Biochemist: The target is RuvC from Actinomycetota, an endonuclease that resolves Holliday junctions in DNA. Its sequence is: MRVLAVDPGLTRCGVAVVETRPDGRARAVVAEVVRTDPDADHADRLRAVFDAVATHLDQTQPDVLVVERVFSQSNVRSAMGTAQAAAVCMLAANQRGLPVHQHTPTEVKAAVTGSGRADKAQVAFMVGRILGLRDLPKPVDVTDALALGICHVWRSRTPVGVRT

The starting design is an 89-residue minibinder: GEEEIKKIARKYAFKMANAISEPGMSPEFIAAHIVFVAALNRGSIELFRRFLEMANEAVKREKKKTKAYEMFKKALGEFEKEFLEEVSK

The predicted pose of the binder on its target:
Amino acid sequence: MRVLAVDPGLTRCGVAVVETRPDGRARAVVAEVVRTDPDADHADRLRAVFDAVATHLDQTQPDVLVVERVFSQSNVRSAMGTAQAAAVCMLAANQRGLPVHQHTPTEVKAAVTGSGRADKAQVAFMVGRILGLRDLPKPVDVTDALALGICHVWRSRTPVGVRT
Amino acid sequence: GEEEIKKIARKYAFKMANAISEPGMSPEFIAAHIVFVAALNRGSIELFRRFLEMANEAVKREKKKTKAYEMFKKALGEFEKEFLEEVSK
């Protein structure tokens, strides 16, 4: 299974492509951030996020798109930009006939560390160890997208010869 | 079943995650914890058994018995007891 995971944001949108190998190990195929100028036209910023995700969808041919499901934000402007960025990413996947899934931050933390109470540093540590990364990716938005991808590939796949 | 085993595993996951995050924990504990996390996500009894093998070997071989080591070892022993009892049903 191959997943395109999005940590949505209008200024910084984390994008990761994560897959399971035949042995069940998770592997990163793509890990980057899409950046837009906060002072640019708002619709142009949305288009830039949409186009970047669409390009990754076309180039990597994932099975699904996943976004982090966020219920509350401390900043109303940031929450609106995040929701709009998530919407255009979901649209890009939908136009390609791809399923869209969501996971909460608590689910992602539990999937990556074993505990939904894990902090950001514990999540980042485990992402690096799980994926065999020499250095943690920058910015943190990329690490969050990788964690989301690991969460989905581990929770939704049926491994060969093992499970229910 | 698998749901009961996952519930048992969740009881100890926080202590294990904290322990392996501490400086000086040997790579063997981190490797075992990755298998534990994979087992928990999949509900795989086989992966939990593999975790127990890896974790107990790491405990046996560890030279420096830090507070983090003792915390992990205690959680491991308690998880193992409940896990084995559950799979014997």
């Amino acid at each position: 299974m191959r997943v395109l995971a999005v940590d949505p944001g209008l200024t910084r949108c984390g994008v990761a492509v994560v897959e399971t190998r035949p042995d069940g190990r998770a592997r990163a195929v793509v890990a980057e951030v899409v950046r837009t100028d906060p002072d640019a036209d708002h619709a142009d910023r949305l288009r830039a996020v949409f186009d970047a995700v669409a390009t990754h969808l076309d180039q990597t041919q994932p099975d699904v798109l996943v976004v982090e499901r966020v219920f509350s934000q401390s900043n109303v402007r940031s929450a609106m930009g995040t929701a709009q960025a998530a919407a255009v990413c979901m649209l890009a996947a939908n136009q390609r006939g791809l399923p869209v899934h969501q996971h909460t931050p608590t689910e992602v933390k539990a999937a990556v560390t074993g505990s939904g109470r894990a902090d950001k540093a514990q999540v980042a540590f485990m992402v690096g160890r799980i994926l065999g990364l020499r250095d943690l990716p920058k910015p943190v938005d990329v690490t969050d997208a990788l964690a989301l991808g690991i969460c989905h590939v581990w929770r939704s796949r049926t491994p060969v010869g093992v499970r229910t | 079943g698998e749901e009961e085993i996952k519930k048992i595993a969740r009881k100890y996951a926080f202590k294990m995650a904290n322990a392996i995050s501490e400086p000086g924990m040997s790579p063997e504990f981190i490797a075992a914890h990755i298998v534990f996390v994979a087992a928990l996500n999949r509900g795989s009894i086989e992966l939990f058994r593999r975790f127990l093998e890896m974790a107990n070997e790491a405990v046996k071989r560890e030279k420096k018995k830090t507070k983090a080591y003792e915390m992990f070892k205690k959680a491991l022993g308690e998880f193992e007891k409940e896990f084995l009892e559950e799979v014997s049903k």

How does it sit on the target?

Structural biologist: The structures and effects on binding are all computed, so take them as plausible estimates rather than measurements. On binder helix 1, A13 and F14 lie against the target loop around G114, S115 and R117, N18 hydrogen-bonds to target Q122, and I20 meets target F125. On helix 2, I30, I34 and V37 cover target residues including F125, R129, I130 and W154. Binder H33 and N41 hydrogen-bond to the target's backbone, and N41 also to target R155.

Biochemist: What does S21->A do in the binder?

Structural biologist: It ranks worse, so the start remains the running best. S21, on helix 1, only grazes target Q122. The mutant cannot be placed reliably on the target, so its contacts offer no explanation.

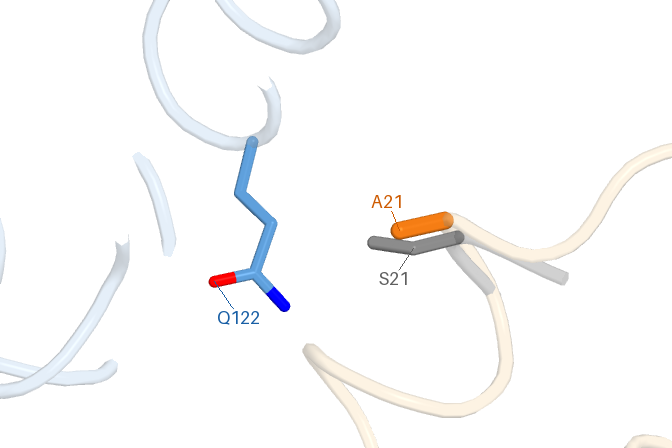
S21->A beside target Q122, with the old side chain gray, the new one orange and target residues blue. The close-ups each come from a single predicted structure, whose polar contacts are dashed; the text counts only contacts that most of the models share.

Biochemist: And S21->T together with A31->D?

Structural biologist: That ranks better and becomes the running best. T21 rests against target Q122 and F125, plausibly helped by its extra methyl group. Position 31, on helix 2, has no lasting target contact either way. Threonine is the likelier contributor, but the replacements aren't tested separately.

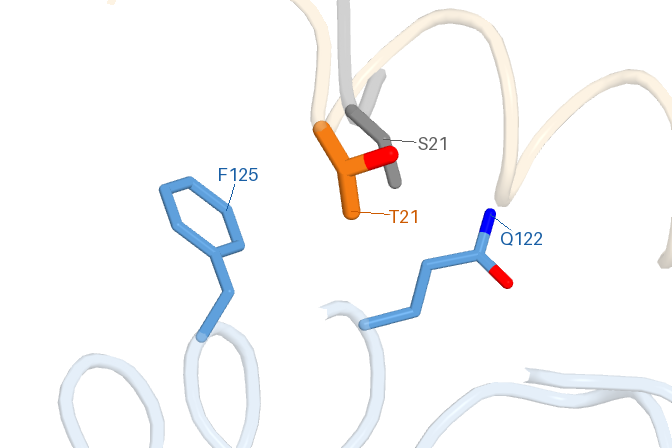
S21->T with target Q122 and F125.

Biochemist: What about A38->M?

Structural biologist: It ranks far better and is carried forward. Alanine on helix 2 scarcely reaches target W154, whereas methionine lies against that ring and extends to target G24 and R25 in a strand. The long, flexible, nonpolar side chain probably fills space that alanine leaves empty.

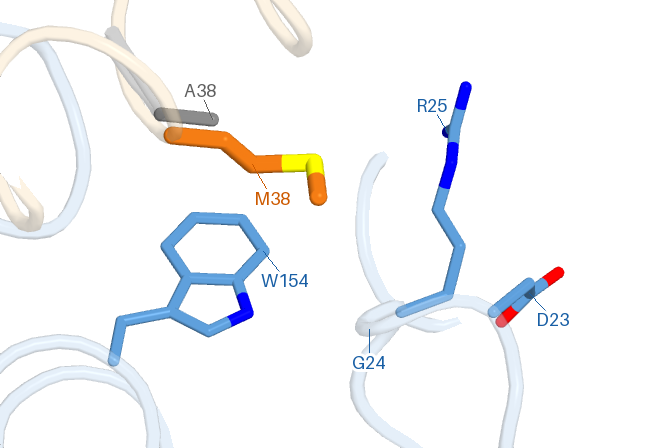
A38->M with target D23, G24, R25 and W154.

Biochemist: How does A13->N with V37->I fare?

Structural biologist: The pair is predicted to be harmful and is dropped. N13 keeps the contact with target G114 and adds a hydrogen bond to the target's T113 backbone, while I37 retains valine's partners, target V112, T113 and W154. Binder I20 and I34 gain contacts, but F14 loses target R117 and T21 loses target Q122. The added bulk may shift the helices, though I can't assign that to either replacement.

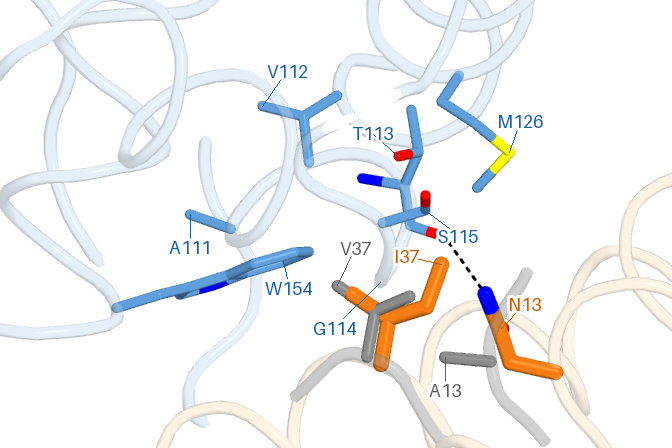
A13->N and V37->I with target residues including V112, T113, G114 and W154.

Biochemist: What happens with I30->D?

Structural biologist: The mutant ranks far worse, so isoleucine stays. I30 lies against target F125 and R129. Aspartate still touches both and forms a salt bridge with the arginine. Presumably that doesn't repay the cost of stripping water from a short, charged side chain beside an aromatic ring.

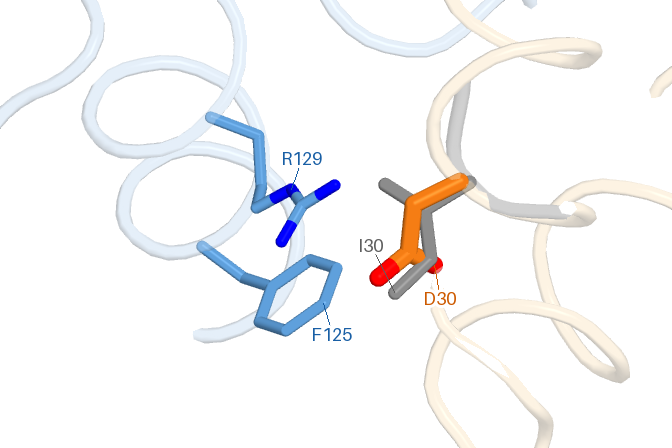
I30->D with target F125 and R129.

Biochemist: And L40->I?

Structural biologist: It is predicted to be harmless, with no gain, so leucine stays. In the running best, L40 on helix 2 only brushes target G114, and isoleucine has no consistent contact. There seems to be little to lose here.

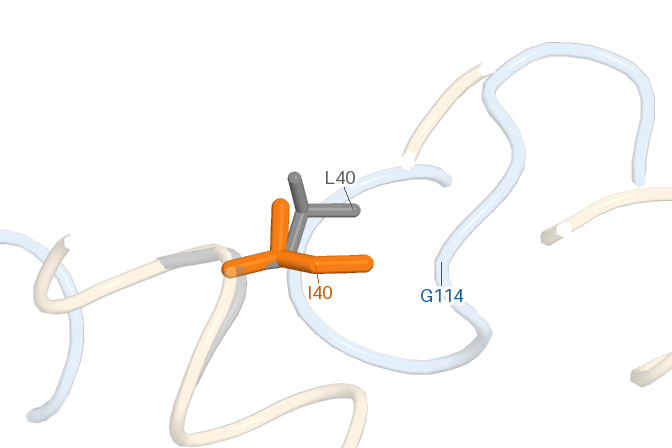
L40->I near target G114.

Biochemist: What does K6->Y do?

Structural biologist: It ranks about the same and isn't kept. Neither lysine nor tyrosine at this helix 1 position holds a contact with the target, which probably explains why such different chemistry matters so little.

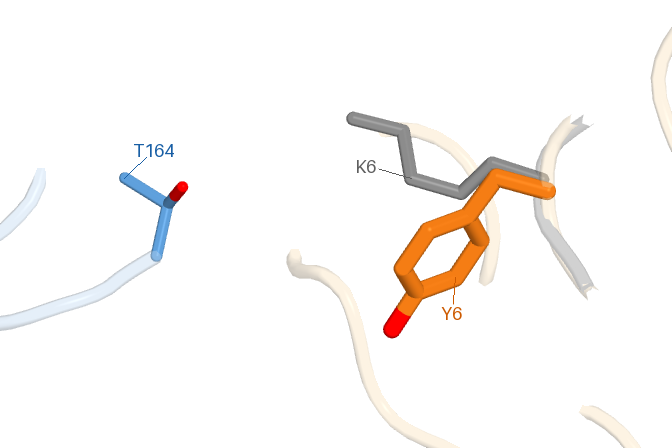
K6->Y with target T164.

Biochemist: How about N41->I?

Structural biologist: That is predicted to be very harmful, and asparagine stays. N41 sits against target A111, W154 and R155, hydrogen-bonding to the A111 backbone and to R155. Isoleucine keeps those neighbours, but its side chain can make neither bond, likely leaving polar target groups unsatisfied. Binder T21 also loses the hydrogen bond it makes to target Q122 in the running best, and I34 loses target R129.

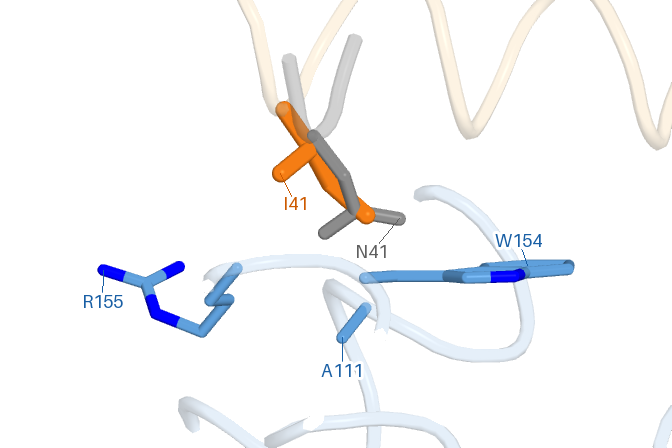
N41->I with target A111, W154 and R155.

Biochemist: And V37->I combined with N41->D?

Structural biologist: This mutant ranks far worse and is set aside. The binder sits differently: I37 meets target A111 instead of V112, T113 and W154, and D41 trades asparagine's contacts for a salt bridge with target R155. Aspartate cannot donate a hydrogen bond to a backbone carbonyl, which may matter, but the isoleucine could contribute too.

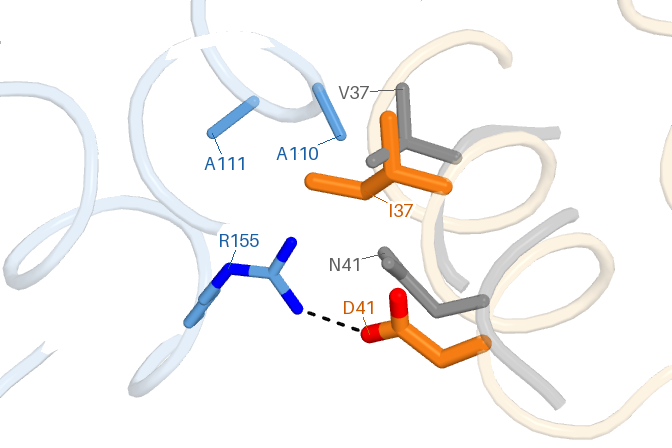
V37->I and N41->D with target A110, A111 and R155, the old binder laid onto the new pose.

Biochemist: What about F14->L with N41->F?

Structural biologist: Together they rank far worse, and neither is kept. L14 touches target S115 and R117, as phenylalanine does. F41 lies against target A110, A111 and R155 without asparagine's hydrogen bonds, and binder T21 loses its bond to target Q122. I suspect position 41, though this pair doesn't isolate it.

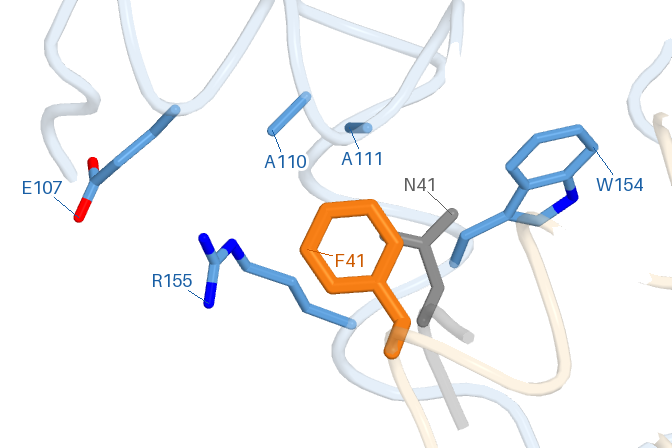
N41->F with target E107, A110, A111, W154 and R155.

Biochemist: How do T21->L and H33->Y do together?

Structural biologist: They rank worse, leaving the running best unchanged. L21 still touches target Q122 and F125 but lacks the hydroxyl that bonds to Q122. Y33, like histidine, hydrogen-bonds to the target's T113 backbone and rests on target M126. The lost bond or the added bulk could be responsible.

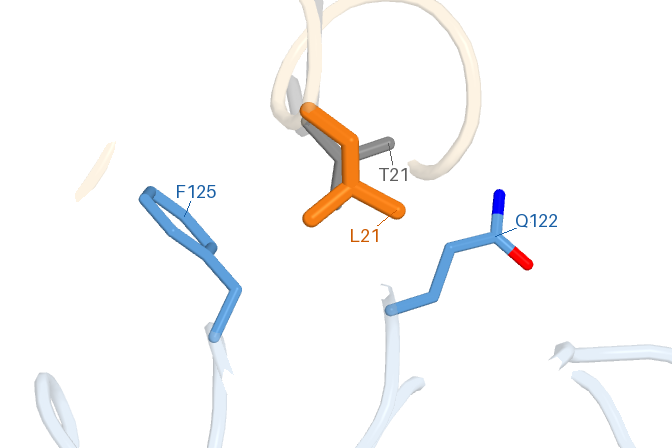
T21->L with target Q122 and F125.

Biochemist: And R42->V?

Structural biologist: It is predicted to be harmful, so arginine stays. In the running best, R42 on helix 2 only skims target V153, W154 and T158. Valine skims target W154 and R163, while binder I20 gains contact with target F125. These contacts don't explain the drop.

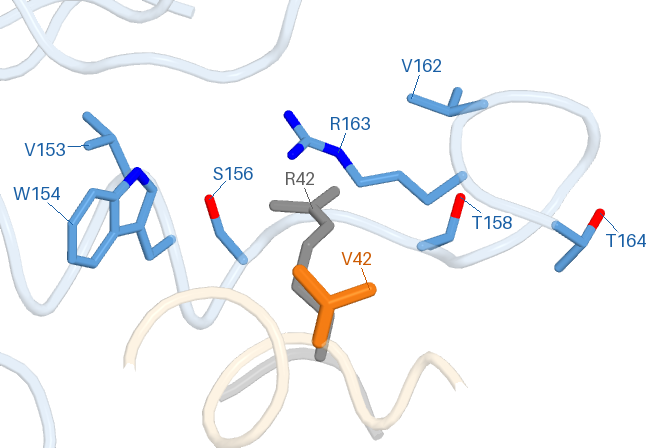
R42->V with target residues including V153, W154, T158 and R163.

Biochemist: What does N41->L give?

Structural biologist: A mutant that ranks far worse and is dropped. Leucine resembles asparagine in shape and still meets target A111, W154 and R155, but both hydrogen bonds vanish. Among other shifts, binder A13, H33 and I34 lose contact with target G114, M126 and R129, respectively. Shape apparently can't substitute for the amide.

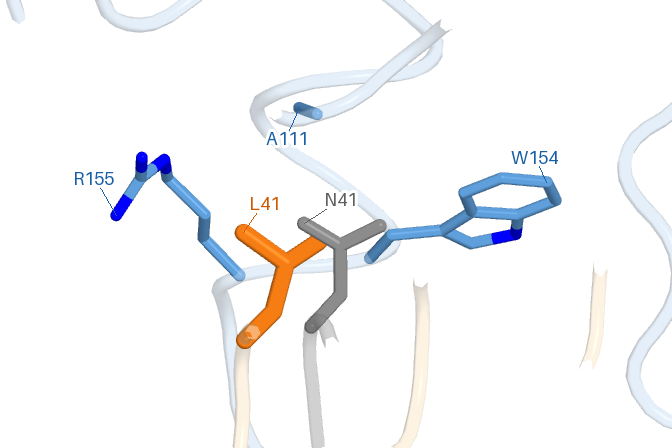
N41->L with target A111, W154 and R155.

Biochemist: How about F14->E with I30->Q?

Structural biologist: The pair ranks about level with the running best and isn't adopted. E14 stays against target S115 and forms a salt bridge with target R117. Q30 keeps target F125 and hydrogen-bonds to target R129, and binder I20 also gains F125. Unlike aspartate, glutamine is neutral and long enough to offer some nonpolar surface, which may suit position 30, although the replacements could be offsetting each other.

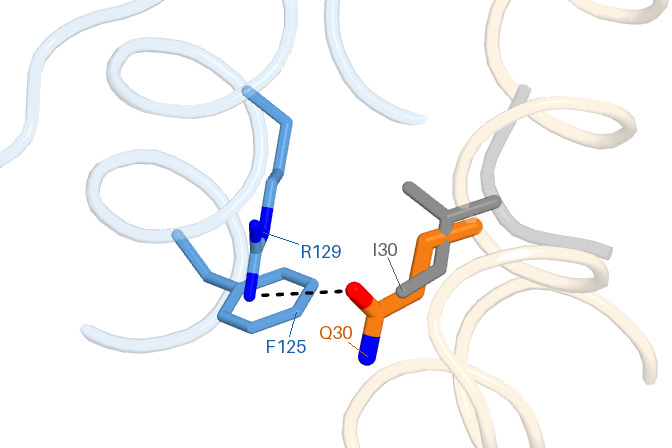
I30->Q with target F125 and R129.

Biochemist: And N41->A?

Structural biologist: It ranks far worse, so N41 remains. Alanine makes neither hydrogen bond and hardly reaches target W154 and R155. Since this small side chain does badly, as isoleucine and leucine do, the missing amide is a likelier common cause than crowding.

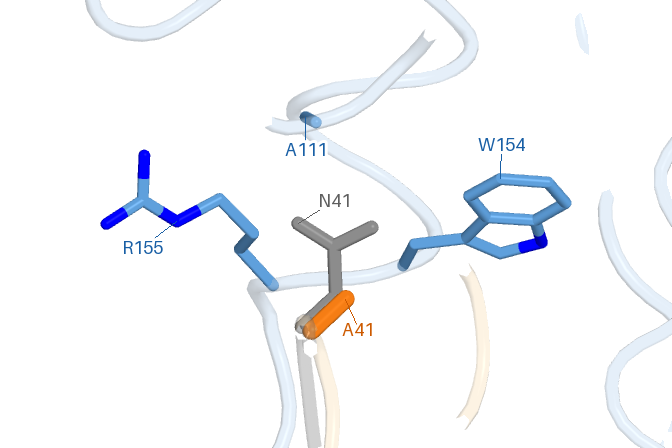
N41->A with target A111, W154 and R155.

Biochemist: What happens with A17->L?

Structural biologist: It is predicted to be helpful and joins the running best. Alanine on helix 1 makes only glancing contact with target T113 and Q122. Leucine settles among target T113, A118, Q122 and M126, probably filling a hollow with nonpolar surface. Binder I20 gains target F125, while T21 loses its contact and hydrogen bond with target Q122, so that bond seems dispensable here.

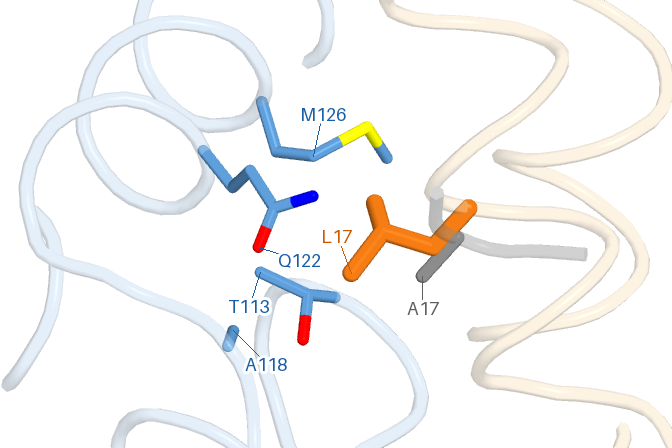
A17->L with target T113, A118, Q122 and M126.

Biochemist: What about H33->Y with R42->I?

Structural biologist: That combination is predicted to be harmless but no better, and isn't kept. Y33 preserves the backbone bond to target T113 and the contact with target M126, and also leans on T113. I42 touches target R157 as arginine does, without bringing two positive charges together. Removing that likely repulsion brings no net gain in this pair.

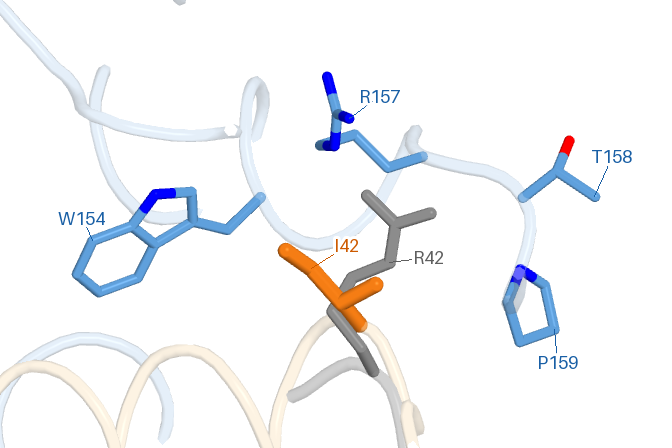
R42->I with target W154, R157, T158 and P159.

Biochemist: And F14->Q with R42->Q?

Structural biologist: It ranks about the same, so the running best stands. Q14 gives up target R117, stays against target S115, and hydrogen-bonds to target S115 and Q122. Q42 removes the positive charge beside target R157 and only brushes that region. New polar contacts may roughly balance the lost packing.

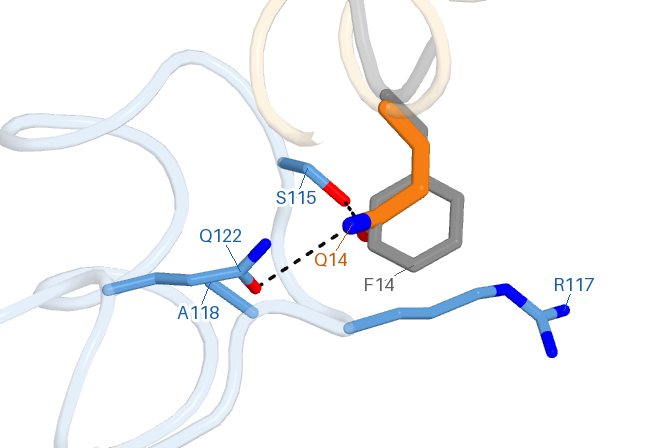
F14->Q with target S115, R117, A118 and Q122.

Biochemist: Which design is best overall?

Structural biologist: The one carrying A17->L, S21->T, A31->D and A38->M. It ranks far better than the start, and its interface is predicted with confidence. Its sequence is: GEEEIKKIARKYAFKMLNAITEPGMSPEFIDAHIVFVMALNRGSIELFRRFLEMANEAVKREKKKTKAYEMFKKALGEFEKEFLEEVSK

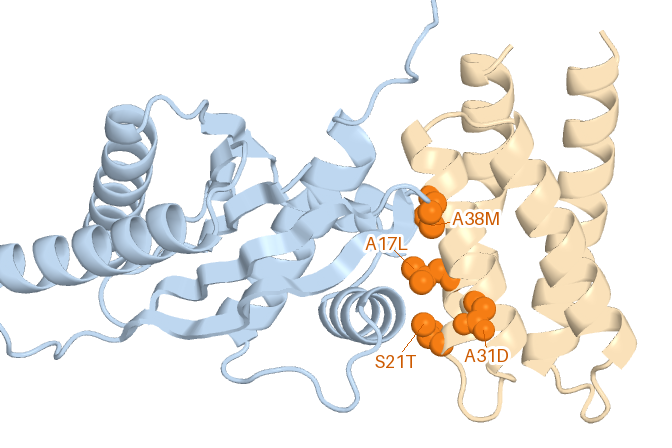
The whole final complex, with the target pale blue, the binder pale orange and side chains that differ from the start as orange spheres.

Biochemist: So what does this target want from a binder?

Structural biologist: The predictions favor nonpolar packing around a precise polar anchor. That anchor is binder N41, whose amide bonds to the target's A111 backbone and R155; every mutant lacking it ranks far worse. They also favor longer nonpolar side chains where alanine falls short: methionine at binder 38, against target G24, R25 and W154, and leucine at 17, among target T113, A118, Q122 and M126. Threonine at 21, beside target F125, is favored too, though its gain is only seen together with D31.

Binder I30, I34 and V37 supply further packing, and N18 and H33 add hydrogen bonds, but of these only position 30 is varied alone. Binder positions 6 and 40 tolerate the replacements tried, and 14 accepts polar residues in paired mutants. Position 42 is less clear, since valine ranks worse while isoleucine and glutamine hold level in pairs.

The predictions argue against losing the amide at 41 or putting aspartate at 30, and suggest caution with isoleucine at 37, which appears only in pairs that rank worse. A new salt bridge or hydrogen bond is not enough by itself to improve predicted binding: the side chain also has to suit the surface around it.